A surface that mixes greasy side chains, charges and exposed backbone poses a chemical problem: a binder must cover the nonpolar parts without stripping water from polar groups it cannot pair. Here that surface belongs to an excisionase-family DNA binding domain protein from Turicibacter, and the binder is an antibody Fv. All structures and outcomes below are predictions, with no affinity measurements behind them.

Target sequence: MAKVEVAVKDKKLITLDEAAALLNTSVPTVRKLANVGLIPFLRLGTGIRIKMIDLDGFCEGLTYKKFDLDTLEIIDLLPTDISA

Starting design: VH: EVQLVESGAEVKKPGASVKVSCKASGYTFDDYFIHWVRQAPGQRLEWMGWIGTDGISKKYSQKFQDRVTITRDTSASTAYMELSSLRSEDTAIYYCARSNGFFGYYSGGSGSPYEFYWGQGTLVTVSS VL: QSALTQPASVSGSPGQSITISCTGTSSDVRNLNYVSWFQQHPGKAPKLMLYDVSKRPSGVSSRFSGSKSGNTASLTISGLQAEDEADYYCSSATSSITAVFGGGTKLTVL

Predicted structure:
Amino acid sequence: MAKVEVAVKDKKLITLDEAAALLNTSVPTVRKLANVGLIPFLRLGTGIRIKMIDLDGFCEGLTYKKFDLDTLEIIDLLPTDISA
Amino acid sequence: EVQLVESGAEVKKPGASVKVSCKASGYTFDDYFIHWVRQAPGQRLEWMGWIGTDGISKKYSQKFQDRVTITRDTSASTAYMELSSLRSEDTAIYYCARSNGFFGYYSGGSGSPYEFYWGQGTLVTVSS
Amino acid sequence: QSALTQPASVSGSPGQSITISCTGTSSDVRNLNYVSWFQQHPGKAPKLMLYDVSKRPSGVSSRFSGSKSGNTASLTISGLQAEDEADYYCSSATSSITAVFGGGTKLTVL
Repeated sequence: MAKVEVAVKDKKLITLDEAAALLNTSVPTVRKLANVGLIPFLRLGTGIRIKMIDLDGFCEGLTYKKFDLDTLEIIDLLPTDISA
Repeated sequence: EVQLVESGAEVKKPGASVKVSCKASGYTFDDYFIHWVRQAPGQRLEWMGWIGTDGISKKYSQKFQDRVTITRDTSASTAYMELSSLRSEDTAIYYCARSNGFFGYYSGGSGSPYEFYWGQGTLVTVSS
Repeated sequence: QSALTQPASVSGSPGQSITISCTGTSSDVRNLNYVSWFQQHPGKAPKLMLYDVSKRPSGVSSRFSGSKSGNTASLTISGLQAEDEADYYCSSATSSITAVFGGGTKLTVL
């Protein structure tokens, strides 16, 4: 039947591609964040989906923090860090 | 319905290794990561490590990182914890637990509930 | 010494309210942003009672509540009942996305 277009910002569930676009990063990065439990996910069939509210929560959790993708560490940002 | 069934109790000598298994049922094993936590008799809980859903991402407690190896086998819906160079102080109940987020570092907030379910534990006794 | 400090024991009478504290003492857990609480009866596996400071999983009584102020999180049990007698552990994620547990608190119901 007719297909309704929904802007990504208005979706309840988003794909990994959409999450990567919203976070301004790559799909492999989002997959790693999900694989280590920093972004919750669910499945519709075999497809991985992220709830938009959980993506927002991830962003809030890293406010004033740095996540190192190689060491898997979260580091508090100091005032001097942002001068760089 | 959700079950984590750990392998049976073990008796080991100092210097040996032990490998405890944790077989999951009642949920999609691949979508949850697994923690291992131990408790010596009358003592506190000690977190040992976790393994992520990809079977590659993992972290260990600094106390155990030189002696512990955590793995998972998707085809068997089973996670494993191996502890080497056993000492009498390693006598403990070893629990597996599964979760959908990382110890409340679950920044999804009010959207997705945090889930954390424990196995019933495996007693490992290390005696000379 | 644990990075999360709890009192060794607390006690209360049936019907009273009690509070168990959990204080972050190291820089990697001091903020206590993602504290969970576990209940453990003797001989049993622990059970998740609270997560993210104050949120209750499905099936946990509203008598259990949580809060945080500064570097101290608190578990409060109102309307204390005999079955609440157990060990209680707080836990927190570290900045290295590892986890720590507090030393545990034995709750006695008199």

Binder residues are marked HC (heavy chain) or LC (light chain), and unmarked residues are the target's. Numbering is sequential along each chain. Each trial alters the incumbent, the best design so far, which at first is the starting design.

Q: What happens with HC Asp31Asn in CDR-H1 and HC Tyr106Phe in CDR-H3?

A: The variant ties with the incumbent in silico and is not kept. HC Asn31 reduces a salt bridge with Arg43 to a hydrogen bond and leaves Phe41. HC Phe106, lacking the hydroxyl, moves from Pro40 to a nonpolar patch of Leu38, Phe58, Gly61, Leu62 and Ile74. HC Thr53 loses its backbone hydrogen bond to Asn35, so gains and losses may cancel.

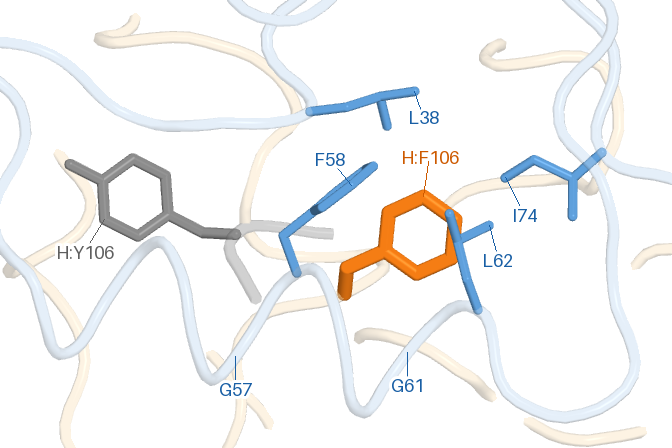
HC Tyr106Phe near Leu38, Phe58 and Leu62, with the old binder overlaid on the new pose: old side chain gray, new orange, target residues blue. Each close-up shows one of several predicted models, with close polar atoms joined by dashes; only those that persist from model to model count as bonds in the text.

Q: How do HC Asp31Glu and, in CDR-H3, HC Tyr105Phe fare?

A: Again the prediction is about level, and the incumbent stays. The longer HC Glu31 reaches Leu42 and the backbone of Arg43, while HC Asp30 takes over the salt bridge. HC Phe105 keeps the tyrosine's contacts with Leu38 and Ile74 and adds Phe58, Gly61 and Leu62, without an overall gain.

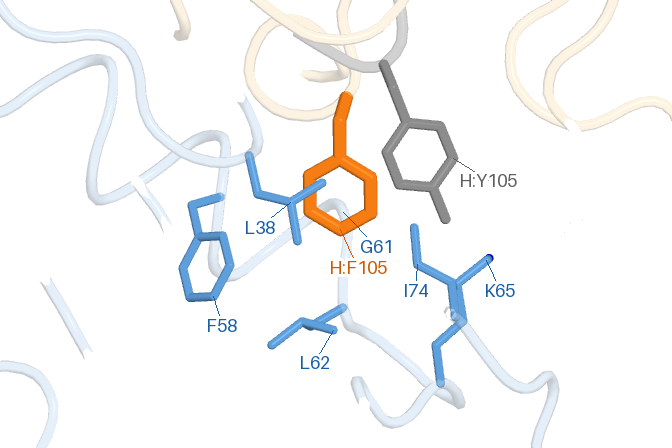
HC Tyr105Phe beside Leu38, Phe58, Leu62 and Ile74.

Q: What if HC Gly52Ser, in CDR-H2, accompanies HC Tyr106Phe?

A: This pair outperforms the incumbent in silico, and both changes carry forward. HC Ser52 brushes Asn35 and Val36, where glycine only grazed Asn35. HC Phe106 leaves Pro40 and just skims Leu38. Such light contacts explain little, but Glu73 gains a salt bridge with HC Lys59 and a hydrogen bond with LC Ser96, which may help.

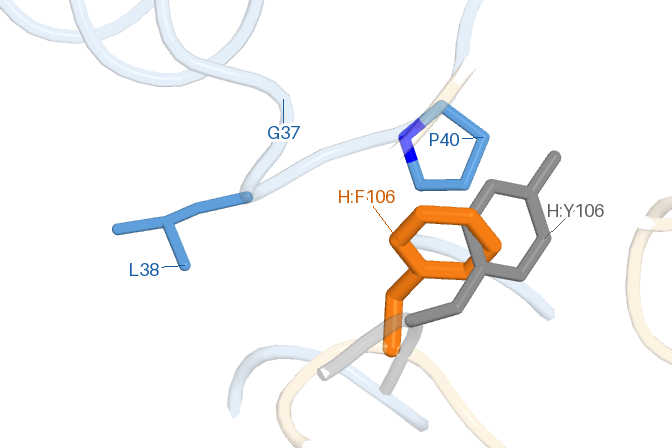
HC Tyr106Phe with Gly37, Leu38 and Pro40.

Q: What follows from HC Asp31His with HC Ser110Val in CDR-H3?

A: The design underperforms in silico. HC His31 still rests against Arg43 but gives up the salt bridge and Phe41. HC Val110 lies against charged Asp56, a poor match for its hydrocarbon, where serine grazed Ile53. HC Thr53 also loses its hydrogen bonds to Asn35, and new contacts there from HC Ser52 and HC Ser57 apparently do not compensate.

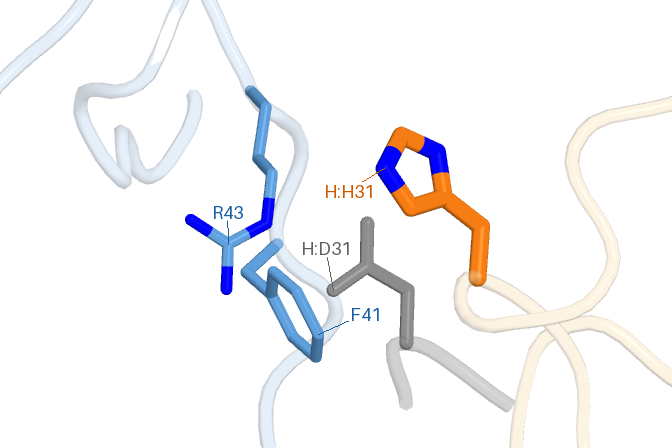
HC Asp31His beside Phe41 and Arg43.

Q: How does CDR-L3 respond to LC Ile97Met and LC Ala99Val?

A: The variant outperforms the incumbent in silico and replaces it. LC Met97 retains isoleucine's contacts with Phe67 and Leu72 and exchanges Ile74 for Val36 and Leu38. A flexible, unbranched side chain plausibly fits this hydrophobic cluster better. LC position 99 has no lasting target contact before or after, though an indirect contribution remains possible.

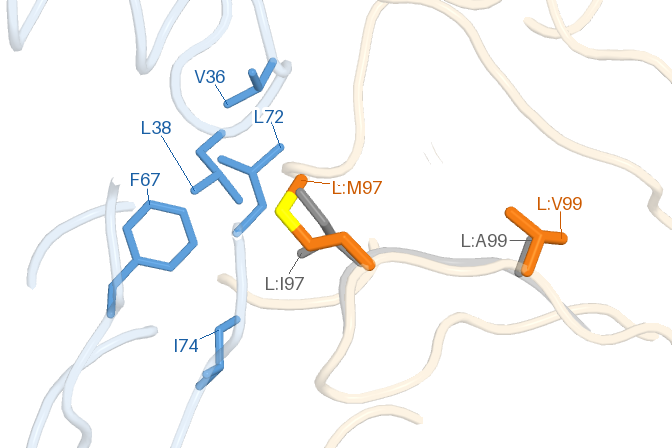
LC Ile97Met and LC Ala99Val, with Val36, Leu38, Phe67, Leu72 and Ile74.

Q: What about HC Lys59Tyr in CDR-H2 with LC Ser26Asp in CDR-L1?

A: They underperform by a wide margin in silico, and the complex cannot be modelled reliably. HC Lys59 lies along Leu72 and hydrogen-bonds to the backbone of Thr71 and Leu72, an arrangement that a rigid, neutral ring would struggle to copy. LC Ser26 has no steady contact, making the lysine the likelier loss.

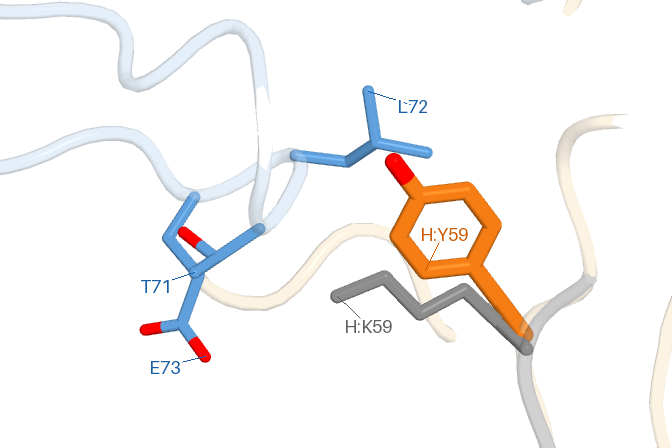
HC Lys59Tyr laid onto the earlier pose, near Thr71, Leu72 and Glu73.

Q: Where do HC Trp50Arg in CDR-H2 and HC Ser112Gln in CDR-H3 lead?

A: To a design that underperforms severely in silico, with no dependable pose. In the incumbent, HC Trp50 covers Leu72, while HC Ser112 touches Pro40 and hydrogen-bonds to Asp54. Arginine would bring charge to a greasy contact, and glutamine may be too long for serine's place. Either could be responsible.

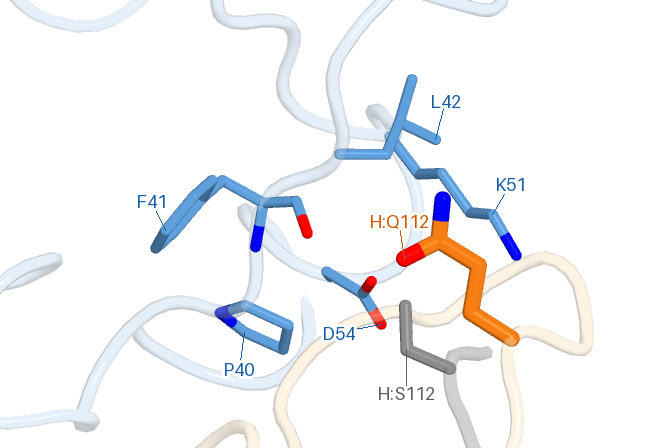
HC Ser112Gln laid onto the earlier pose, near Pro40, Lys51 and Asp54.

Q: What do HC Ser107Thr and HC Ser112Glu, both in CDR-H3, do?

A: In silico, they underperform the incumbent. HC Thr107 shifts from Gly57 to Pro40. HC Glu112 forms a salt bridge with Lys51, but puts negative charge next to Asp54, formerly the serine's partner. HC Gly111 loses its backbone hydrogen bond to Lys51. These costs seem to outweigh new contacts from HC Phe106 to Phe58 and Gly61.

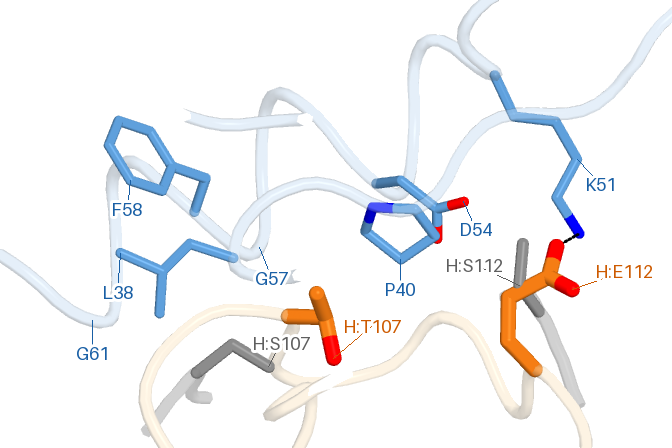
HC Ser107Thr and HC Ser112Glu among Pro40, Lys51, Asp54 and Gly57.

Q: And HC Ser107Phe with HC Ser112Arg at the same positions?

A: This combination also underperforms in silico. HC Phe107 leaves Gly57 and finds no stable partner. HC Arg112 could in principle pair with Asp54, but instead bonds to the backbone of Phe41, abandoning both Asp54 and Pro40. Since neither charge has helped at HC position 112, size may matter more.

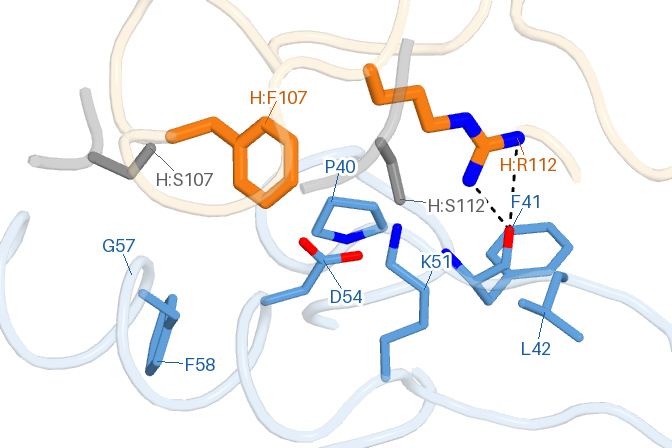
HC Ser107Phe and HC Ser112Arg, with Pro40, Phe41, Asp54 and Gly57.

Q: What results from HC Phe103Ile in CDR-H3 and LC Arg30Pro in CDR-L1?

A: The variant underperforms in silico. HC Ile103 preserves both the backbone hydrogen bond to Gly37 and the contact with Pro40, and HC Phe106 gains Leu62. LC Pro30, however, forfeits arginine's salt bridge with Asp76. That is the most visible cost, although proline could also distort the loop.

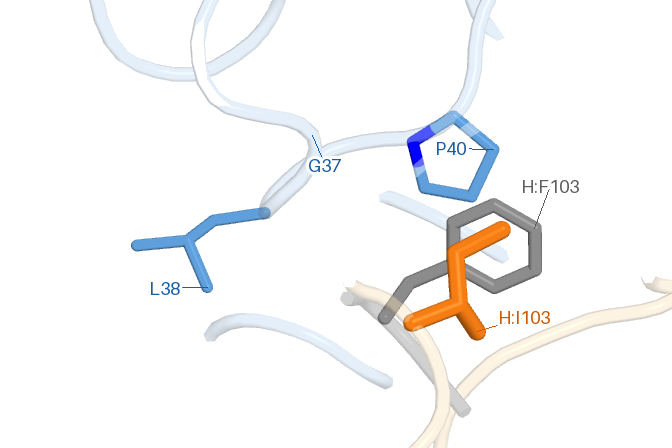
HC Phe103Ile beside Gly37, Leu38 and Pro40.

Q: How does HC Asp31Phe do alongside LC Arg30Glu?

A: Together they underperform in silico. HC Phe31 lies against Phe41 and Leu42 but no longer engages Arg43. LC Glu30 cannot pair with the like-charged Asp76 and makes no steady contact. Each change thus removes a salt bridge, which the added nonpolar contact apparently cannot repay.

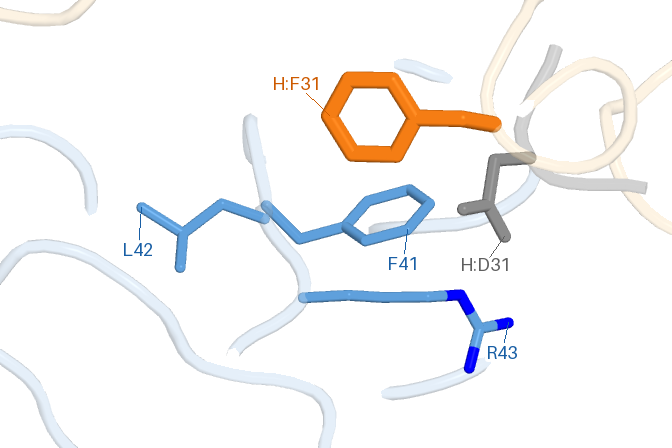
HC Asp31Phe with Phe41, Leu42 and Arg43.

Q: What is the effect of HC Ser52Leu with LC Met97Arg?

A: The design underperforms drastically in silico, and its placement on the target is uncertain. LC Met97 sits among Val36, Leu38, Phe67 and Leu72, where arginine's charge would probably be costly to bury. HC Ser52 only brushes Asn35, but leucine needs more room and may crowd that helix.

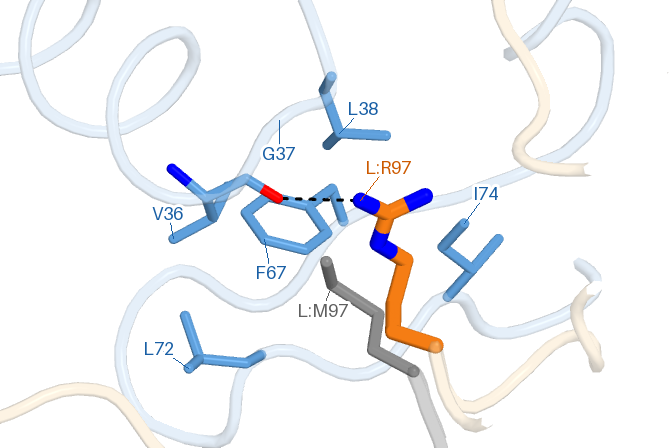
LC Met97Arg with Val36, Leu38, Phe67 and Leu72.

Q: What comes of HC Phe33Ile in CDR-H1 with HC Tyr105Gly?

A: The pair outperforms the incumbent in silico, and both changes are adopted. HC Ile33 keeps the contact with Val36 and drops Gly37. HC Tyr105 has no steady target contact by this stage, nor does its replacement. HC Ser52 now settles against Val36 and HC Thr53 against Asn35, suggesting that less bulk lets CDR-H2 sit closer.

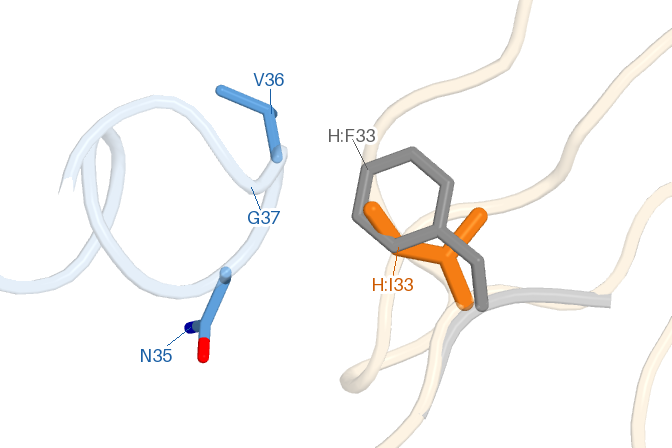
HC Phe33Ile beside Asn35, Val36 and Gly37.

Q: How does HC Ser52Leu fare with HC Ser107Pro?

A: It underperforms heavily in silico. HC Leu52 touches Asn35 as well as Val36, but HC Ile33 and HC Trp50 lose Val36, and HC Thr53 loses its backbone bond to Asn35, consistent with crowding. HC Ser107 touches Phe58 and hydrogen-bonds to the backbone of Leu38 in the incumbent. Proline lies against Leu38 and Gly61 but cannot donate that bond. Extra packing by HC Phe106 and LC Met97 brings no rescue.

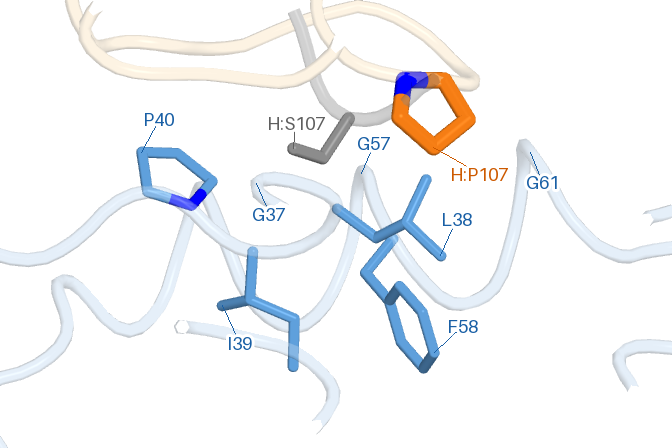
HC Ser107Pro among Leu38, Phe58 and Gly61.

Q: What if HC Ile33Phe and HC Phe106Tyr restore two starting residues?

A: The result greatly underperforms the incumbent in silico and yields no trustworthy pose. HC Phe106 now occupies the patch of Leu38, Phe58, Gly61, Leu62 and Ile74, where a hydroxyl might be stranded. A ring at HC position 33 might also no longer fit against Val36. Residues tolerated in one background need not suit another.

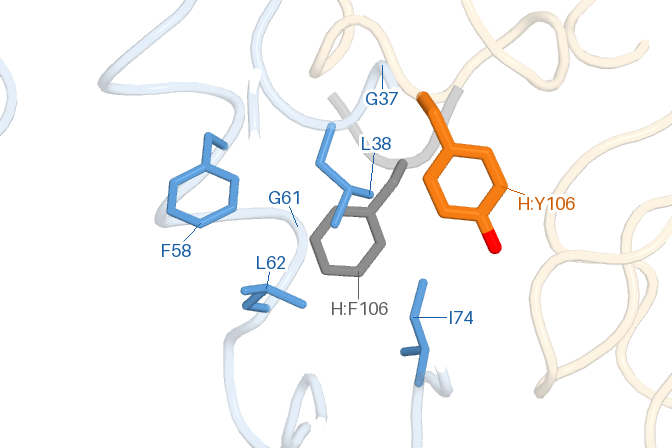
HC Phe106Tyr with Leu38, Phe58, Gly61, Leu62 and Ile74.

Q: What happens with HC Phe106Gln and, in CDR-L3, LC Ser95Arg?

A: The variant roughly matches the incumbent in silico and is not adopted. HC Gln106 gives up the whole nonpolar patch. LC Arg95 keeps serine's backbone hydrogen bond to Ile74 and adds packing against that residue. Either this offsets the loss, or the phenylalanine matters less than its contacts suggest.

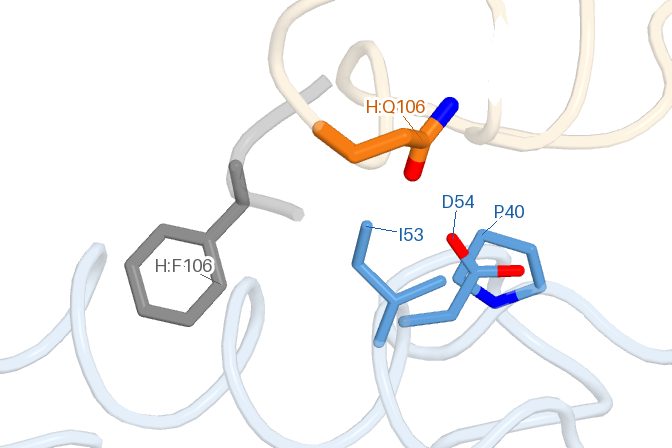
HC Phe106Gln with Pro40, Ile53 and Asp54, the old binder overlaid on the new pose.

Q: How do HC Asp54His in CDR-H2 and HC Ser112His compare?

A: They underperform sharply in silico. HC Asp54 rests against Asn35 and hydrogen-bonds to it, whereas histidine merely grazes Asn35 and Arg43. HC His112 keeps Pro40 but loses serine's bond to the target's Asp54. Both rings can hydrogen-bond in principle, but their geometry seems unsuited here.

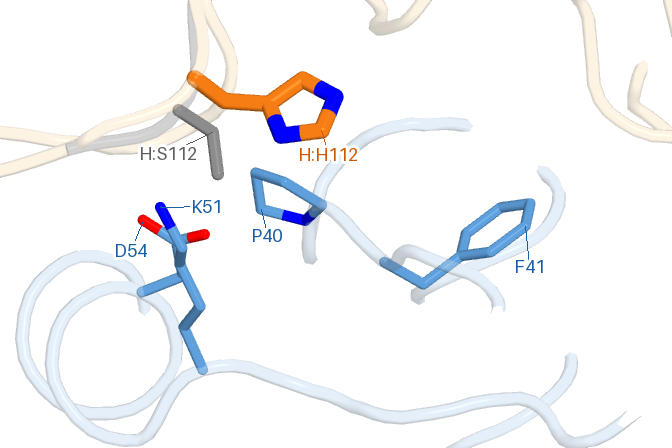
HC Ser112His near Pro40, Lys51 and Asp54.

Q: What do HC Ile33Leu and, in CDR-H2, HC Ser57Pro bring?

A: They underperform in silico, leaving the incumbent in place. HC Leu33 contacts Val36 as isoleucine does. HC Pro57 also presses on Val36, where serine lightly touched Lys32, Val36 and Leu72. The contacts do not explain the decline, though altered branching or backbone strain might.

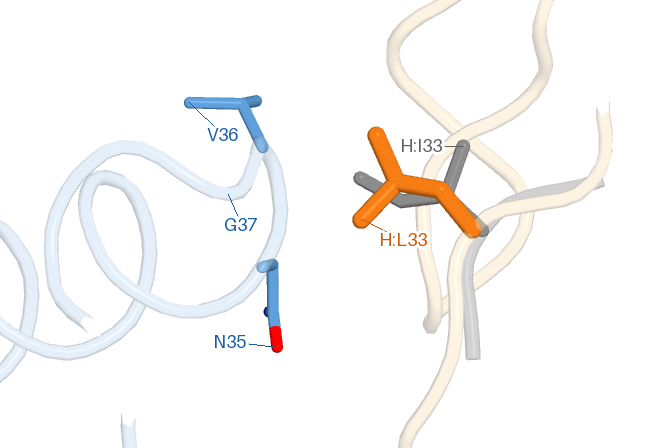
HC Ile33Leu beside Asn35, Val36 and Gly37.

The best design overall carries HC Phe33Ile, HC Gly52Ser, HC Tyr105Gly, HC Tyr106Phe, LC Ile97Met and LC Ala99Val. It far outperforms the starting design in silico, with a confidently predicted interface.

Final design: VH: EVQLVESGAEVKKPGASVKVSCKASGYTFDDYIIHWVRQAPGQRLEWMGWISTDGISKKYSQKFQDRVTITRDTSASTAYMELSSLRSEDTAIYYCARSNGFFGGFSGGSGSPYEFYWGQGTLVTVSS VL: QSALTQPASVSGSPGQSITISCTGTSSDVRNLNYVSWFQQHPGKAPKLMLYDVSKRPSGVSSRFSGSKSGNTASLTISGLQAEDEADYYCSSATSSMTVVFGGGTKLTVL

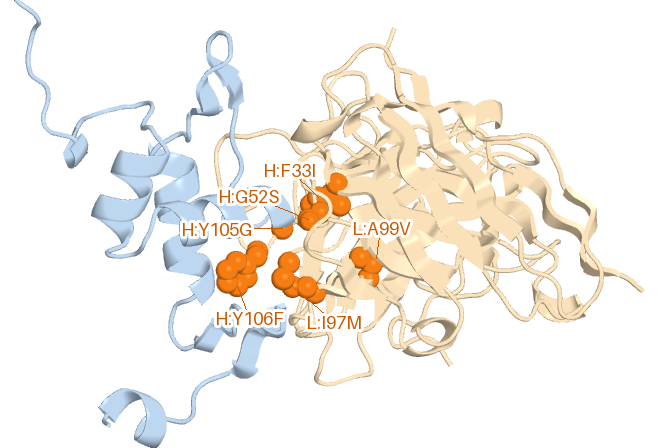
The final complex, with the target pale blue, the binder pale orange and side chains that differ from the start as orange spheres.

Because the changes come in pairs, individual preferences remain inferences. The predictions favor nonpolar cover over Val36, Leu38, Phe67 and Leu72, supplied by HC Ile33, HC Trp50 and LC Met97. HC Phe106 suits the patch around Phe58 and Leu62, although it may be replaceable, and HC position 105 needs no ring.

Around this core, the predictions favor compact residues: HC Ser52 against Val36, HC Thr53 and HC Asp54 bonding to Asn35, HC Ser107 to the backbone of Leu38, and HC Ser112 to the target's Asp54. HC Lys59 holds the backbone of Thr71 and Leu72, while the main chain of HC Phe102, HC Gly111 and LC Ser95 bonds to Gly37, Lys51 and Ile74, respectively. Facing Arg43, HC position 31 suits aspartate and appears to tolerate asparagine or glutamate, and LC position 30 seems best left as arginine. The predictions argue against charge in the hydrophobic cluster, rings at HC positions 31 and 59, and larger side chains at HC positions 52, 107 and 112.